# Mutating a minibinder against a cupin from Mycolicibacterium moriokaense

The target, a cupin type-2 domain-containing protein (possibly a single domain of it): MLDTIEAGGQRVVVIQGVRKAGTRAPIHVHEYGGVTCVLSGTMTPYVEGQQPTPYPAGTCYYMAPNTLMAAVNLGPEDVRLTDTFTLPADAPTITVVEPGWADPNPDDGE

The starting minibinder, 74 residues long: DPDVDEYALLVRLKDGVELIQRVRARRRDRRVVARVPGDVRSAEFINLRTGRKFEAAVGAPVDDDDVVVSADVQ

Modelled complex:
């Protein structure tokens, strides 16, 4: 994991995470966007206005700013991934909008 | 815009597919309505300002096999 402030005041965050087989993230946004790269397994992000698209190992996808999304692991194996964010120093990497989640799992991808 | 609310709409289709839509409505509106594709098993609206969740009523199919979903949001 990397979490640092660049000379210009931008925060750079790189998270390595795991999305357990059969689980979905809560619906959330990334205010400043980001990128997810899949290291193993296949991740299927649900993105507002789009049909679900699977991303197997070795692929990456862009998480557009302020876009409703939730990653889901529809496969039989855990997904290993990295998330990369570049954002203002005080900004959160994720804002969860779906109620009823006791642990939103921000380190588990997306 | 202080007169508009946005909602996340989570749709679960009968074939297991899940879809997310963003829906706008005037803040004073009592109901939020959306047209969604496919054969809907369930849907819910989540007000993005307040975090309140509203289970949607699933209407009969309309033209092109779309379905109208709606909820009372007051």
């Amino acid at each position: 994991m990397l979490d640092t402030i660049e000379a210009g005041g931008q925060r750079v965050v790189v998270i390595q995470g795991v999305r357990k087989a059969g689980t979905r993230a809560p619906i959330h946004v990334h205010e400043y966007g980001g990128v997810t790269c899949v290291l193993s397994g296949t991740m299927t992000p649900y993105v507002e206005g789009q049909q679900p698209t699977p991303y197997p190992a070795g692929t990456c996808y862009y998480m557009a700013p302020n876009t409703l999304m939730a990653a889901v692991n529809l496969g039989p194996e855990d997904v290993r991934l990295t998330d990369t964010f570049t954002l203002p120093a005080d900004a959160p990497t994720i804002t969860v909008v779906e109620p009823g989640w006791a642990d939103p799992n921000p380190d588990d991808g997306e | 815009d202080p007169d508009v609310d946005e909602y996340a709409l989570l749709v679960r289709l009968k074939d297991g597919v899940e879809l997310i839509q963003r829906v706008r409505a005037r803040r004073r509106d009592r109901r939020v309505v959306a047209r969604v594709p496919g054969d809907v098993r369930s849907a819910e609206f989540i007000n993005l300002r307040t975090g309140r969740k509203f289970e949607a009523a699933v209407g009969a199919p309309v033209d092109d096999d779309d379905v109208v979903v709606s909820a009372d949001v007051q």

The site combines strand residues of the target (Y46, V47, M69 and A70) with loop residues around R24, I27, E48 to P52, N66 to L68 and V96 to P99. The binder meets it mainly with its own strands. On strand 2, its I20 nestles among the target's I27, Y46, E48, L68 and M69 and makes a backbone-to-backbone hydrogen bond with G49.

Every structure and binding effect here is computed, not measured. Each mutant is built from the working design, the best one so far, and compared with it.

## R22->N

The binder's R22, on strand 2, lies against the target's E48 and L68, forms a salt bridge with E48 and donates a hydrogen bond to the backbone of N66. With asparagine here, predicted affinity falls sharply, and the mutant has no reliable modelled placement. Asparagine is short and neutral, so it probably cannot span the gap or complement E48's charge.

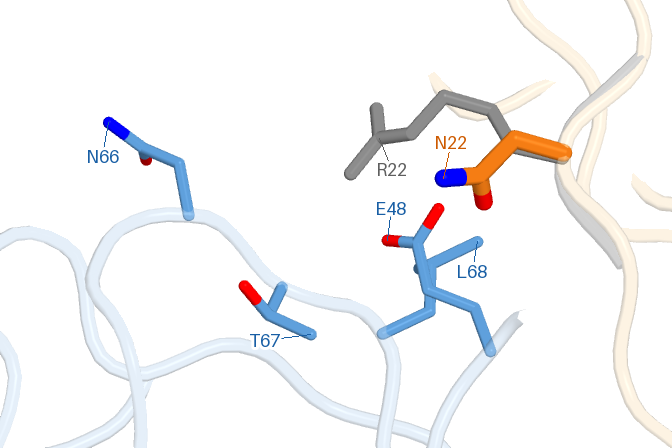
R22->N overlaid on the earlier design's pose near E48, N66 and L68, with the old side chain gray, the new one orange and target residues blue. These views use one predicted model apiece and draw its polar contacts as dashes; the description keeps to bonds found in a majority of the models.

## L19->Y + E44->I

The binder's L19, on strand 2, only grazes the target's Q50, Q51 and P52, while its E44, on strand 4, sits near the like-charged E98. Together the mutations are predicted to be very damaging, and the pose becomes uncertain. Removing a charge repulsion sounds attractive, but any benefit is hidden, and the two effects cannot be separated.

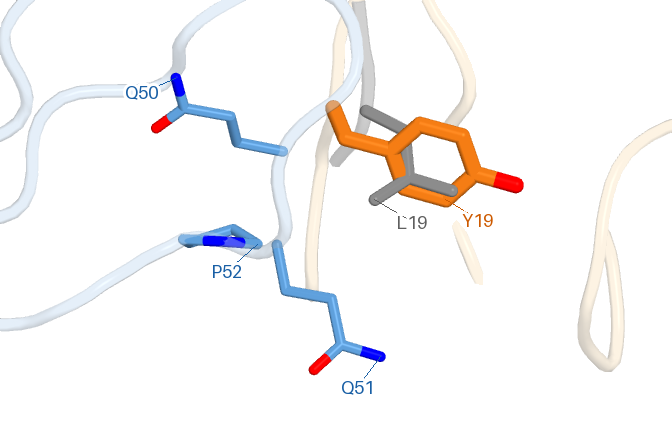
L19->Y beside the target's Q50, Q51 and P52.

## E18->M + R22->G

On strand 2, E18 rests against the target's Y46, and R22 reaches to E48, N66 and L68. Computed binding goes down steeply, with no trustworthy arrangement of the two chains. Glycine gives up all of arginine's side-chain interactions and may loosen the strand, though methionine could contribute to the loss too.

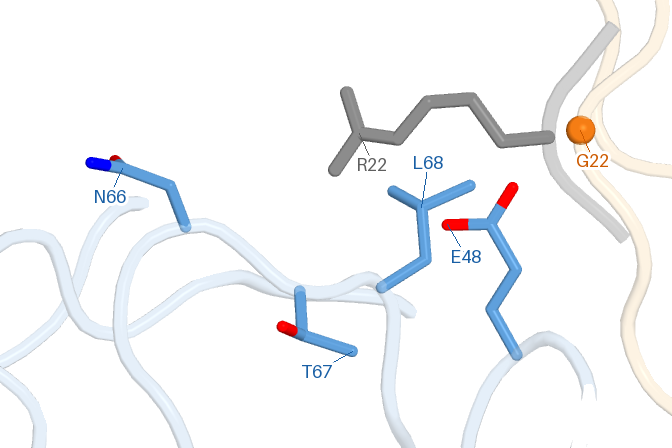
R22->G near the target's E48, N66, T67 and L68.

## R22->A

Alanine trims the arginine that pairs with the target's E48 down to a methyl group. This mutant is a far poorer predicted binder, and where it would sit is unclear. Alanine is gentler on a strand than glycine, which suggests that losing arginine's reach and charge is costly in itself.

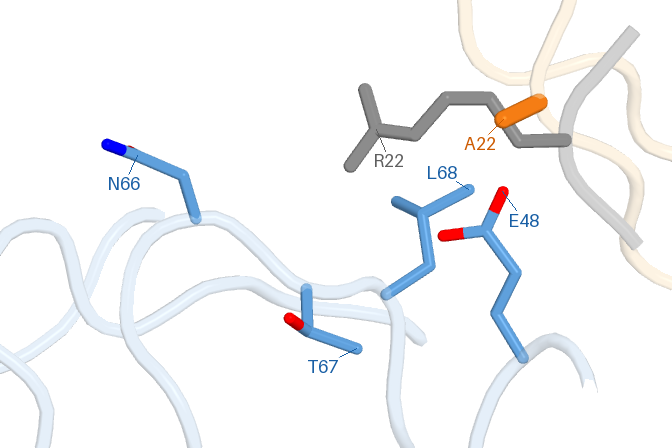
R22->A with the target's E48, N66, T67 and L68.

## E18->P

Proline replaces the strand 2 glutamate that leans on the target's Y46. The mutation is predicted to be very harmful and leaves no dependable pose. Proline lacks a backbone NH and restricts the backbone's angles, so it may distort the strand that carries I20 and R22.

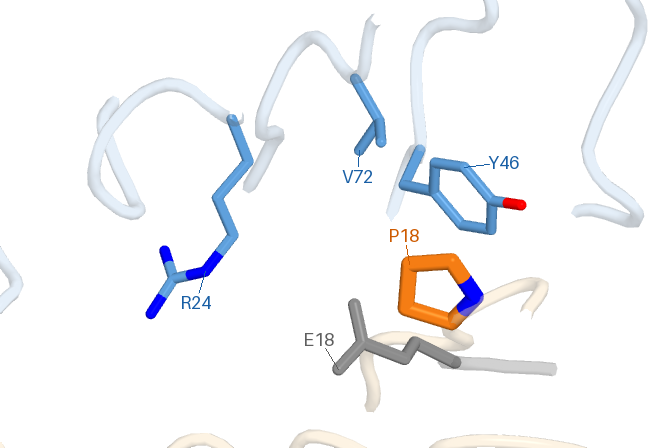
E18->P near the target's R24, Y46 and V72.

## L10->M

L10, on the binder's strand 1, makes a hydrophobic contact with the target's I27. Predicted affinity falls with methionine. The new side chain still meets I27, and the binder's K53 gains a salt bridge with E98, but its I20 loses contact with I27. A flexible chain may support this hydrophobic cluster less well than leucine does.

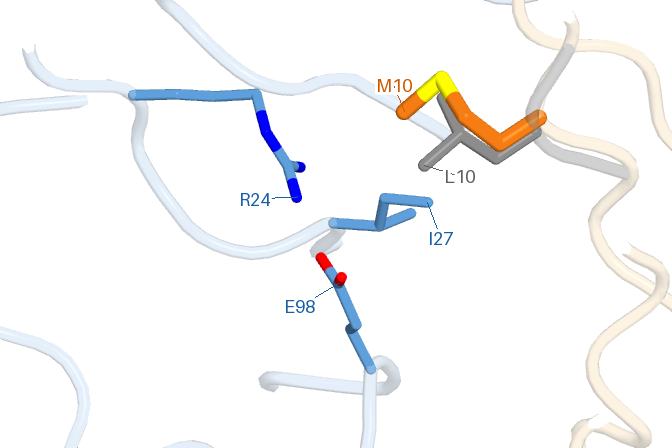
L10->M with the target's R24, I27 and E98.

## L48->I + F54->Y

The binder's L48 sits in a loop against the target's L68 and V97, while its F54, on strand 5, has no lasting contact with the target. Computed binding goes up, and the working design takes on both mutations.

I48 touches L68 but no longer V97, and Y54 stays clear of the target, so the contacts do not explain the gain. A subtle effect on the binder's own fold is possible, and neither mutation can be credited alone.

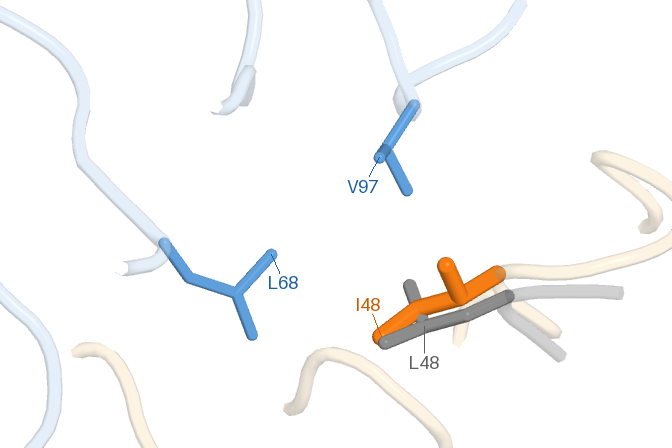
L48->I beside the target's L68 and V97.

## R22->F + I48->F

Both positions border the target's L68, and R22 also bonds to E48 and N66. Installing two phenylalanines is predicted to be severely damaging, with no convincing docked structure. A ring cannot replace arginine's salt bridge, and the pair may crowd L68, although their separate shares are unknown.

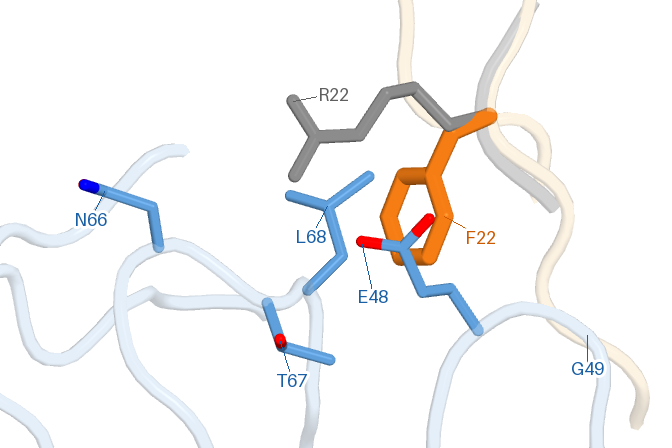
R22->F laid over the earlier design's pose, near the target's E48, N66 and L68.

## I46->R

I46, on the binder's strand 4, lies against the target's E98 and P99. With arginine, predicted affinity falls a long way, and the binder's position is no longer well defined. The nearby negative charge is evidently not enough to favor the swap. Isoleucine's compact, branched shape probably suits both the strand and the nonpolar ring of P99 better.

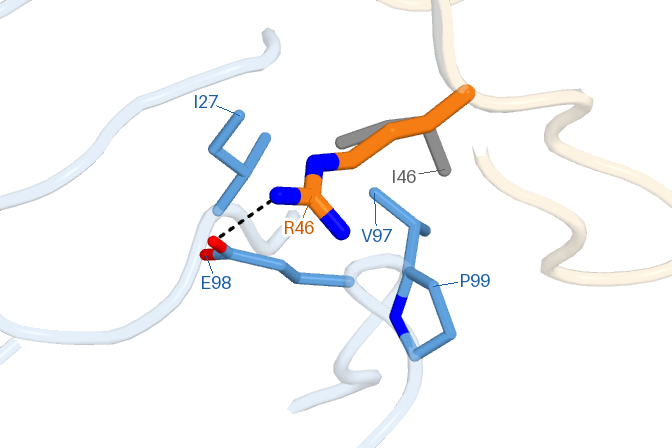
I46->R among the target's I27, V97, E98 and P99.

## R22->H

Histidine takes over from the arginine that links the binder to the target's E48 and N66. The result is a much poorer predicted binder whose placement is in doubt. Histidine can donate hydrogen bonds, but it is shorter and mostly uncharged at neutral pH, so it likely fails to reproduce those links.

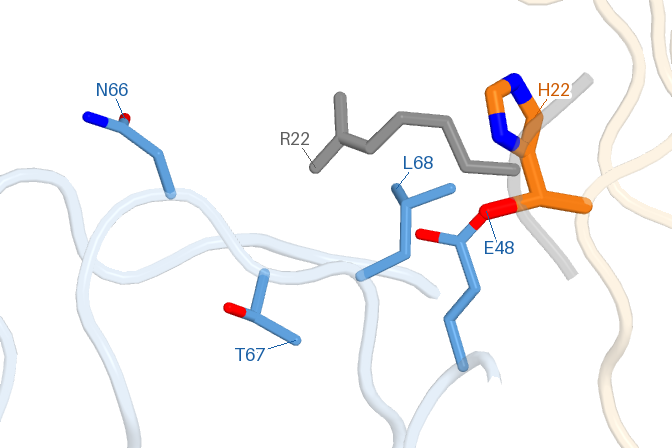
R22->H near the target's E48, N66, T67 and L68.

## L19->F

In the working design, the binder's L19 rests on the target's P52. Computed binding goes down markedly when it becomes phenylalanine. The ring finds no steady partner, and the binder's V17 loses its own contact with P52. Aromatic bulk may fit poorly at this edge, which would also agree with the earlier mutant containing Y19.

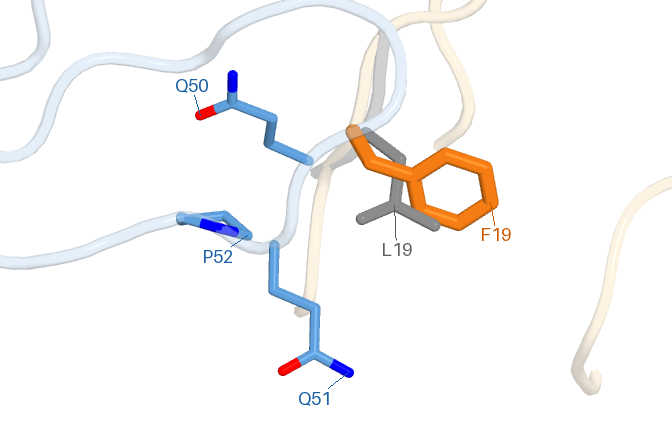
L19->F beside the target's Q50, Q51 and P52.

## L10->V

Valine shortens the strand 1 side chain that meets the target's I27. This is predicted to be strongly harmful. V10 still touches I27, so the contacts alone do not account for the drop. The smaller side chain plausibly fills the space less completely.

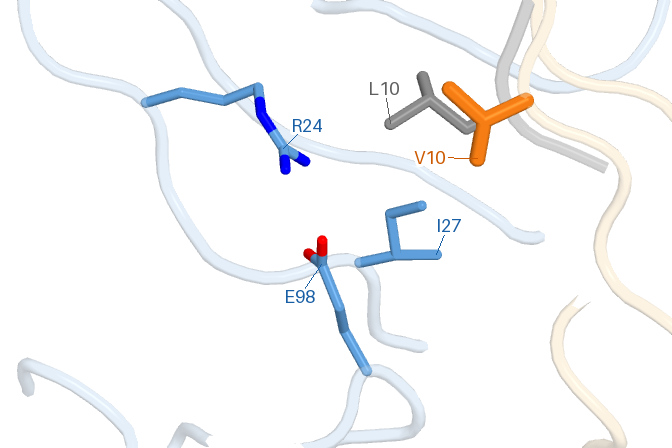
L10->V with the target's R24, I27 and E98.

## A8->E

A8, on the binder's strand 1, puts its methyl group against the target's L68. Glutamate makes predicted affinity fall drastically, and no credible pose remains. A larger, charged group is probably hard to accommodate so close to a hydrophobic side chain.

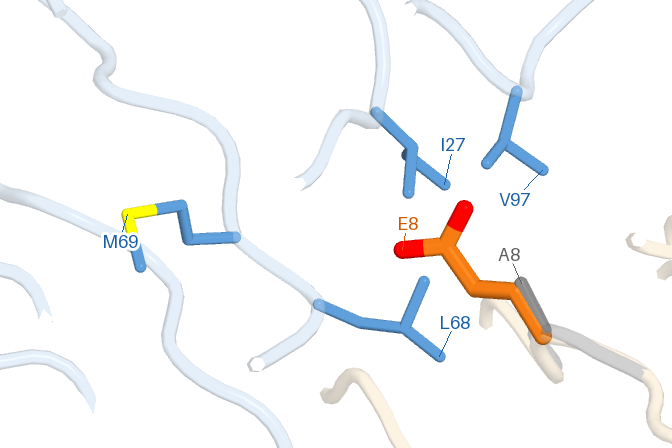
A8->E superimposed on the earlier design's pose, near the target's I27, L68, M69 and V97.

## A8->G + R22->K

These mutations remove the methyl that touches the target's L68 and put lysine in place of E48's arginine partner. The pair is predicted to be highly damaging, and the docking is unresolved. Lysine keeps the charge but lacks arginine's broad hydrogen-bonding head, while glycine may leave a gap and weaken strand 1. Either could be responsible.

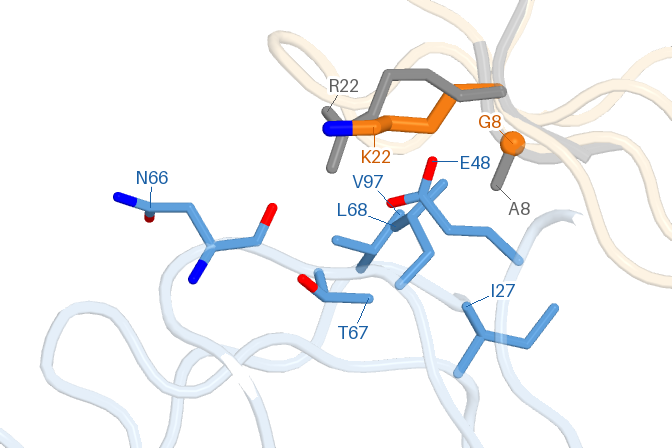
A8->G + R22->K placed on the earlier design's pose, near the target's I27, E48, N66, L68 and V97.

## G51->N

G51, on the binder's strand 5, makes only glancing contact with the target's V97 and P99. Asparagine is predicted to be advantageous and joins the working design. N51 lies against V97 and hydrogen-bonds to its backbone. A short polar side chain seems well suited to gripping an exposed stretch of loop that glycine could hardly reach.

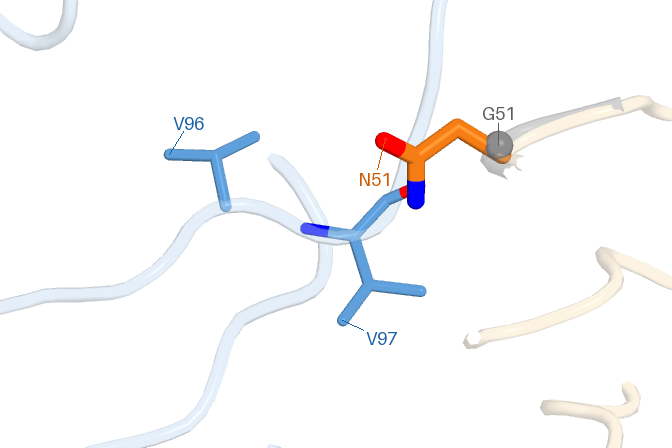
G51->N beside the target's V96 and V97.

## L10->F

Phenylalanine brings an aromatic ring to the position where the binder's leucine meets the target's I27. Predicted affinity rises, and the mutation is carried forward. F10 keeps the I27 contact and extends to R24 and Y46. A broad, rigid side chain likely covers this patch better than leucine, flexible methionine or short valine.

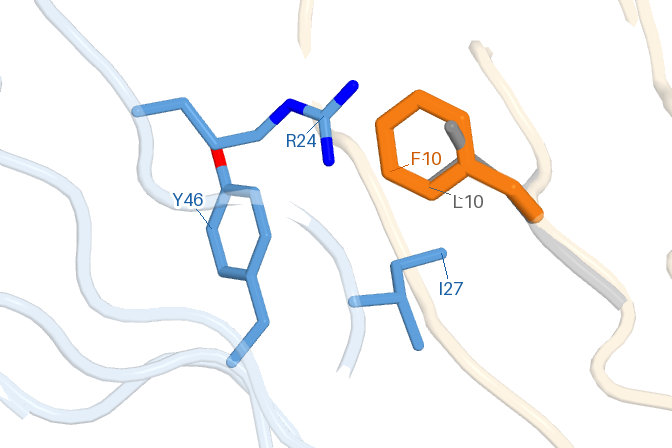
L10->F with the target's R24, I27 and Y46.

## A8->M

Methionine lengthens the small strand 1 side chain facing the target's L68 while keeping it nonpolar. Computed binding goes down heavily, and the complex cannot be placed with any certainty. Since glutamate fares similarly, lack of room is a likelier common cause than charge.

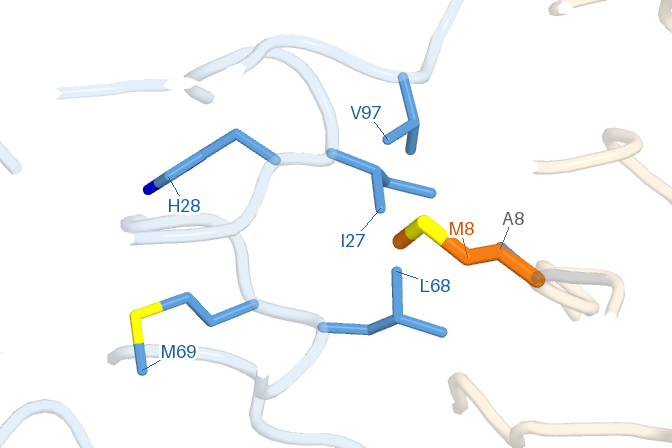
A8->M overlaid on the earlier design's pose, near the target's I27, L68, M69 and V97.

## The final design

The best design overall carries L10->F + L48->I + G51->N + F54->Y. It is a far better predicted binder than the start, and its modelled interface is well defined.

Its sequence: DPDVDEYALFVRLKDGVELIQRVRARRRDRRVVARVPGDVRSAEFINIRTNRKYEAAVGAPVDDDDVVVSADVQ

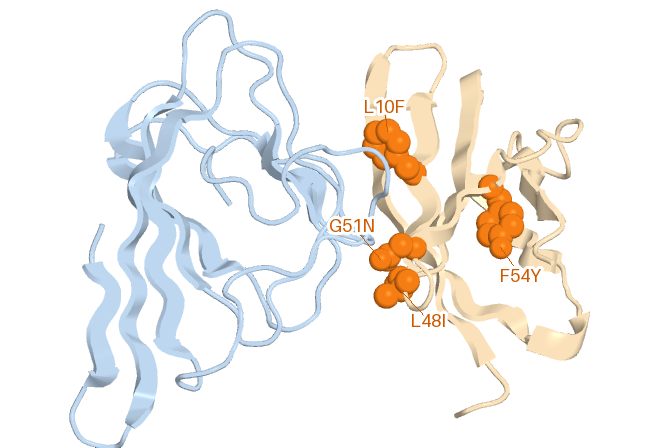
The final complex, with the target pale blue, the binder pale orange and the side chains that differ from the start as orange spheres.

## What this target wants

The predictions favor a binder anchored by strand 2. Its I20, never mutated here, occupies the center of the site and pairs with the target's G49 backbone. Beside it, position 22 appears to need arginine, which both complements E48 and reaches the N66 backbone. Every mutant lacking it is a much poorer predicted binder, though glycine, phenylalanine and lysine appear only alongside other mutations.

Around that anchor, the preferred size depends on the position. The models favor a large aromatic at binder position 10, across the target's R24, I27 and Y46, but a small alanine at position 8, against L68. They also favor leucine at 19 against P52, and glutamate at 18, which hydrogen-bonds to Y46 in the final model.

Along the target's V97 to P99 loop, the predictions favor isoleucine at binder position 46 and asparagine at 51. The binder's I48, against L68, and Y54 are supported only as a pair. Like charges remain close between the binder's E44 and the target's E98, and between the binder's R12 and the target's R24, but no mutant isolates their effect.

The computed results argue against replacing R22, enlarging A8, using valine or methionine at 10, or placing proline at 18, an aromatic ring at 19 or arginine at 46.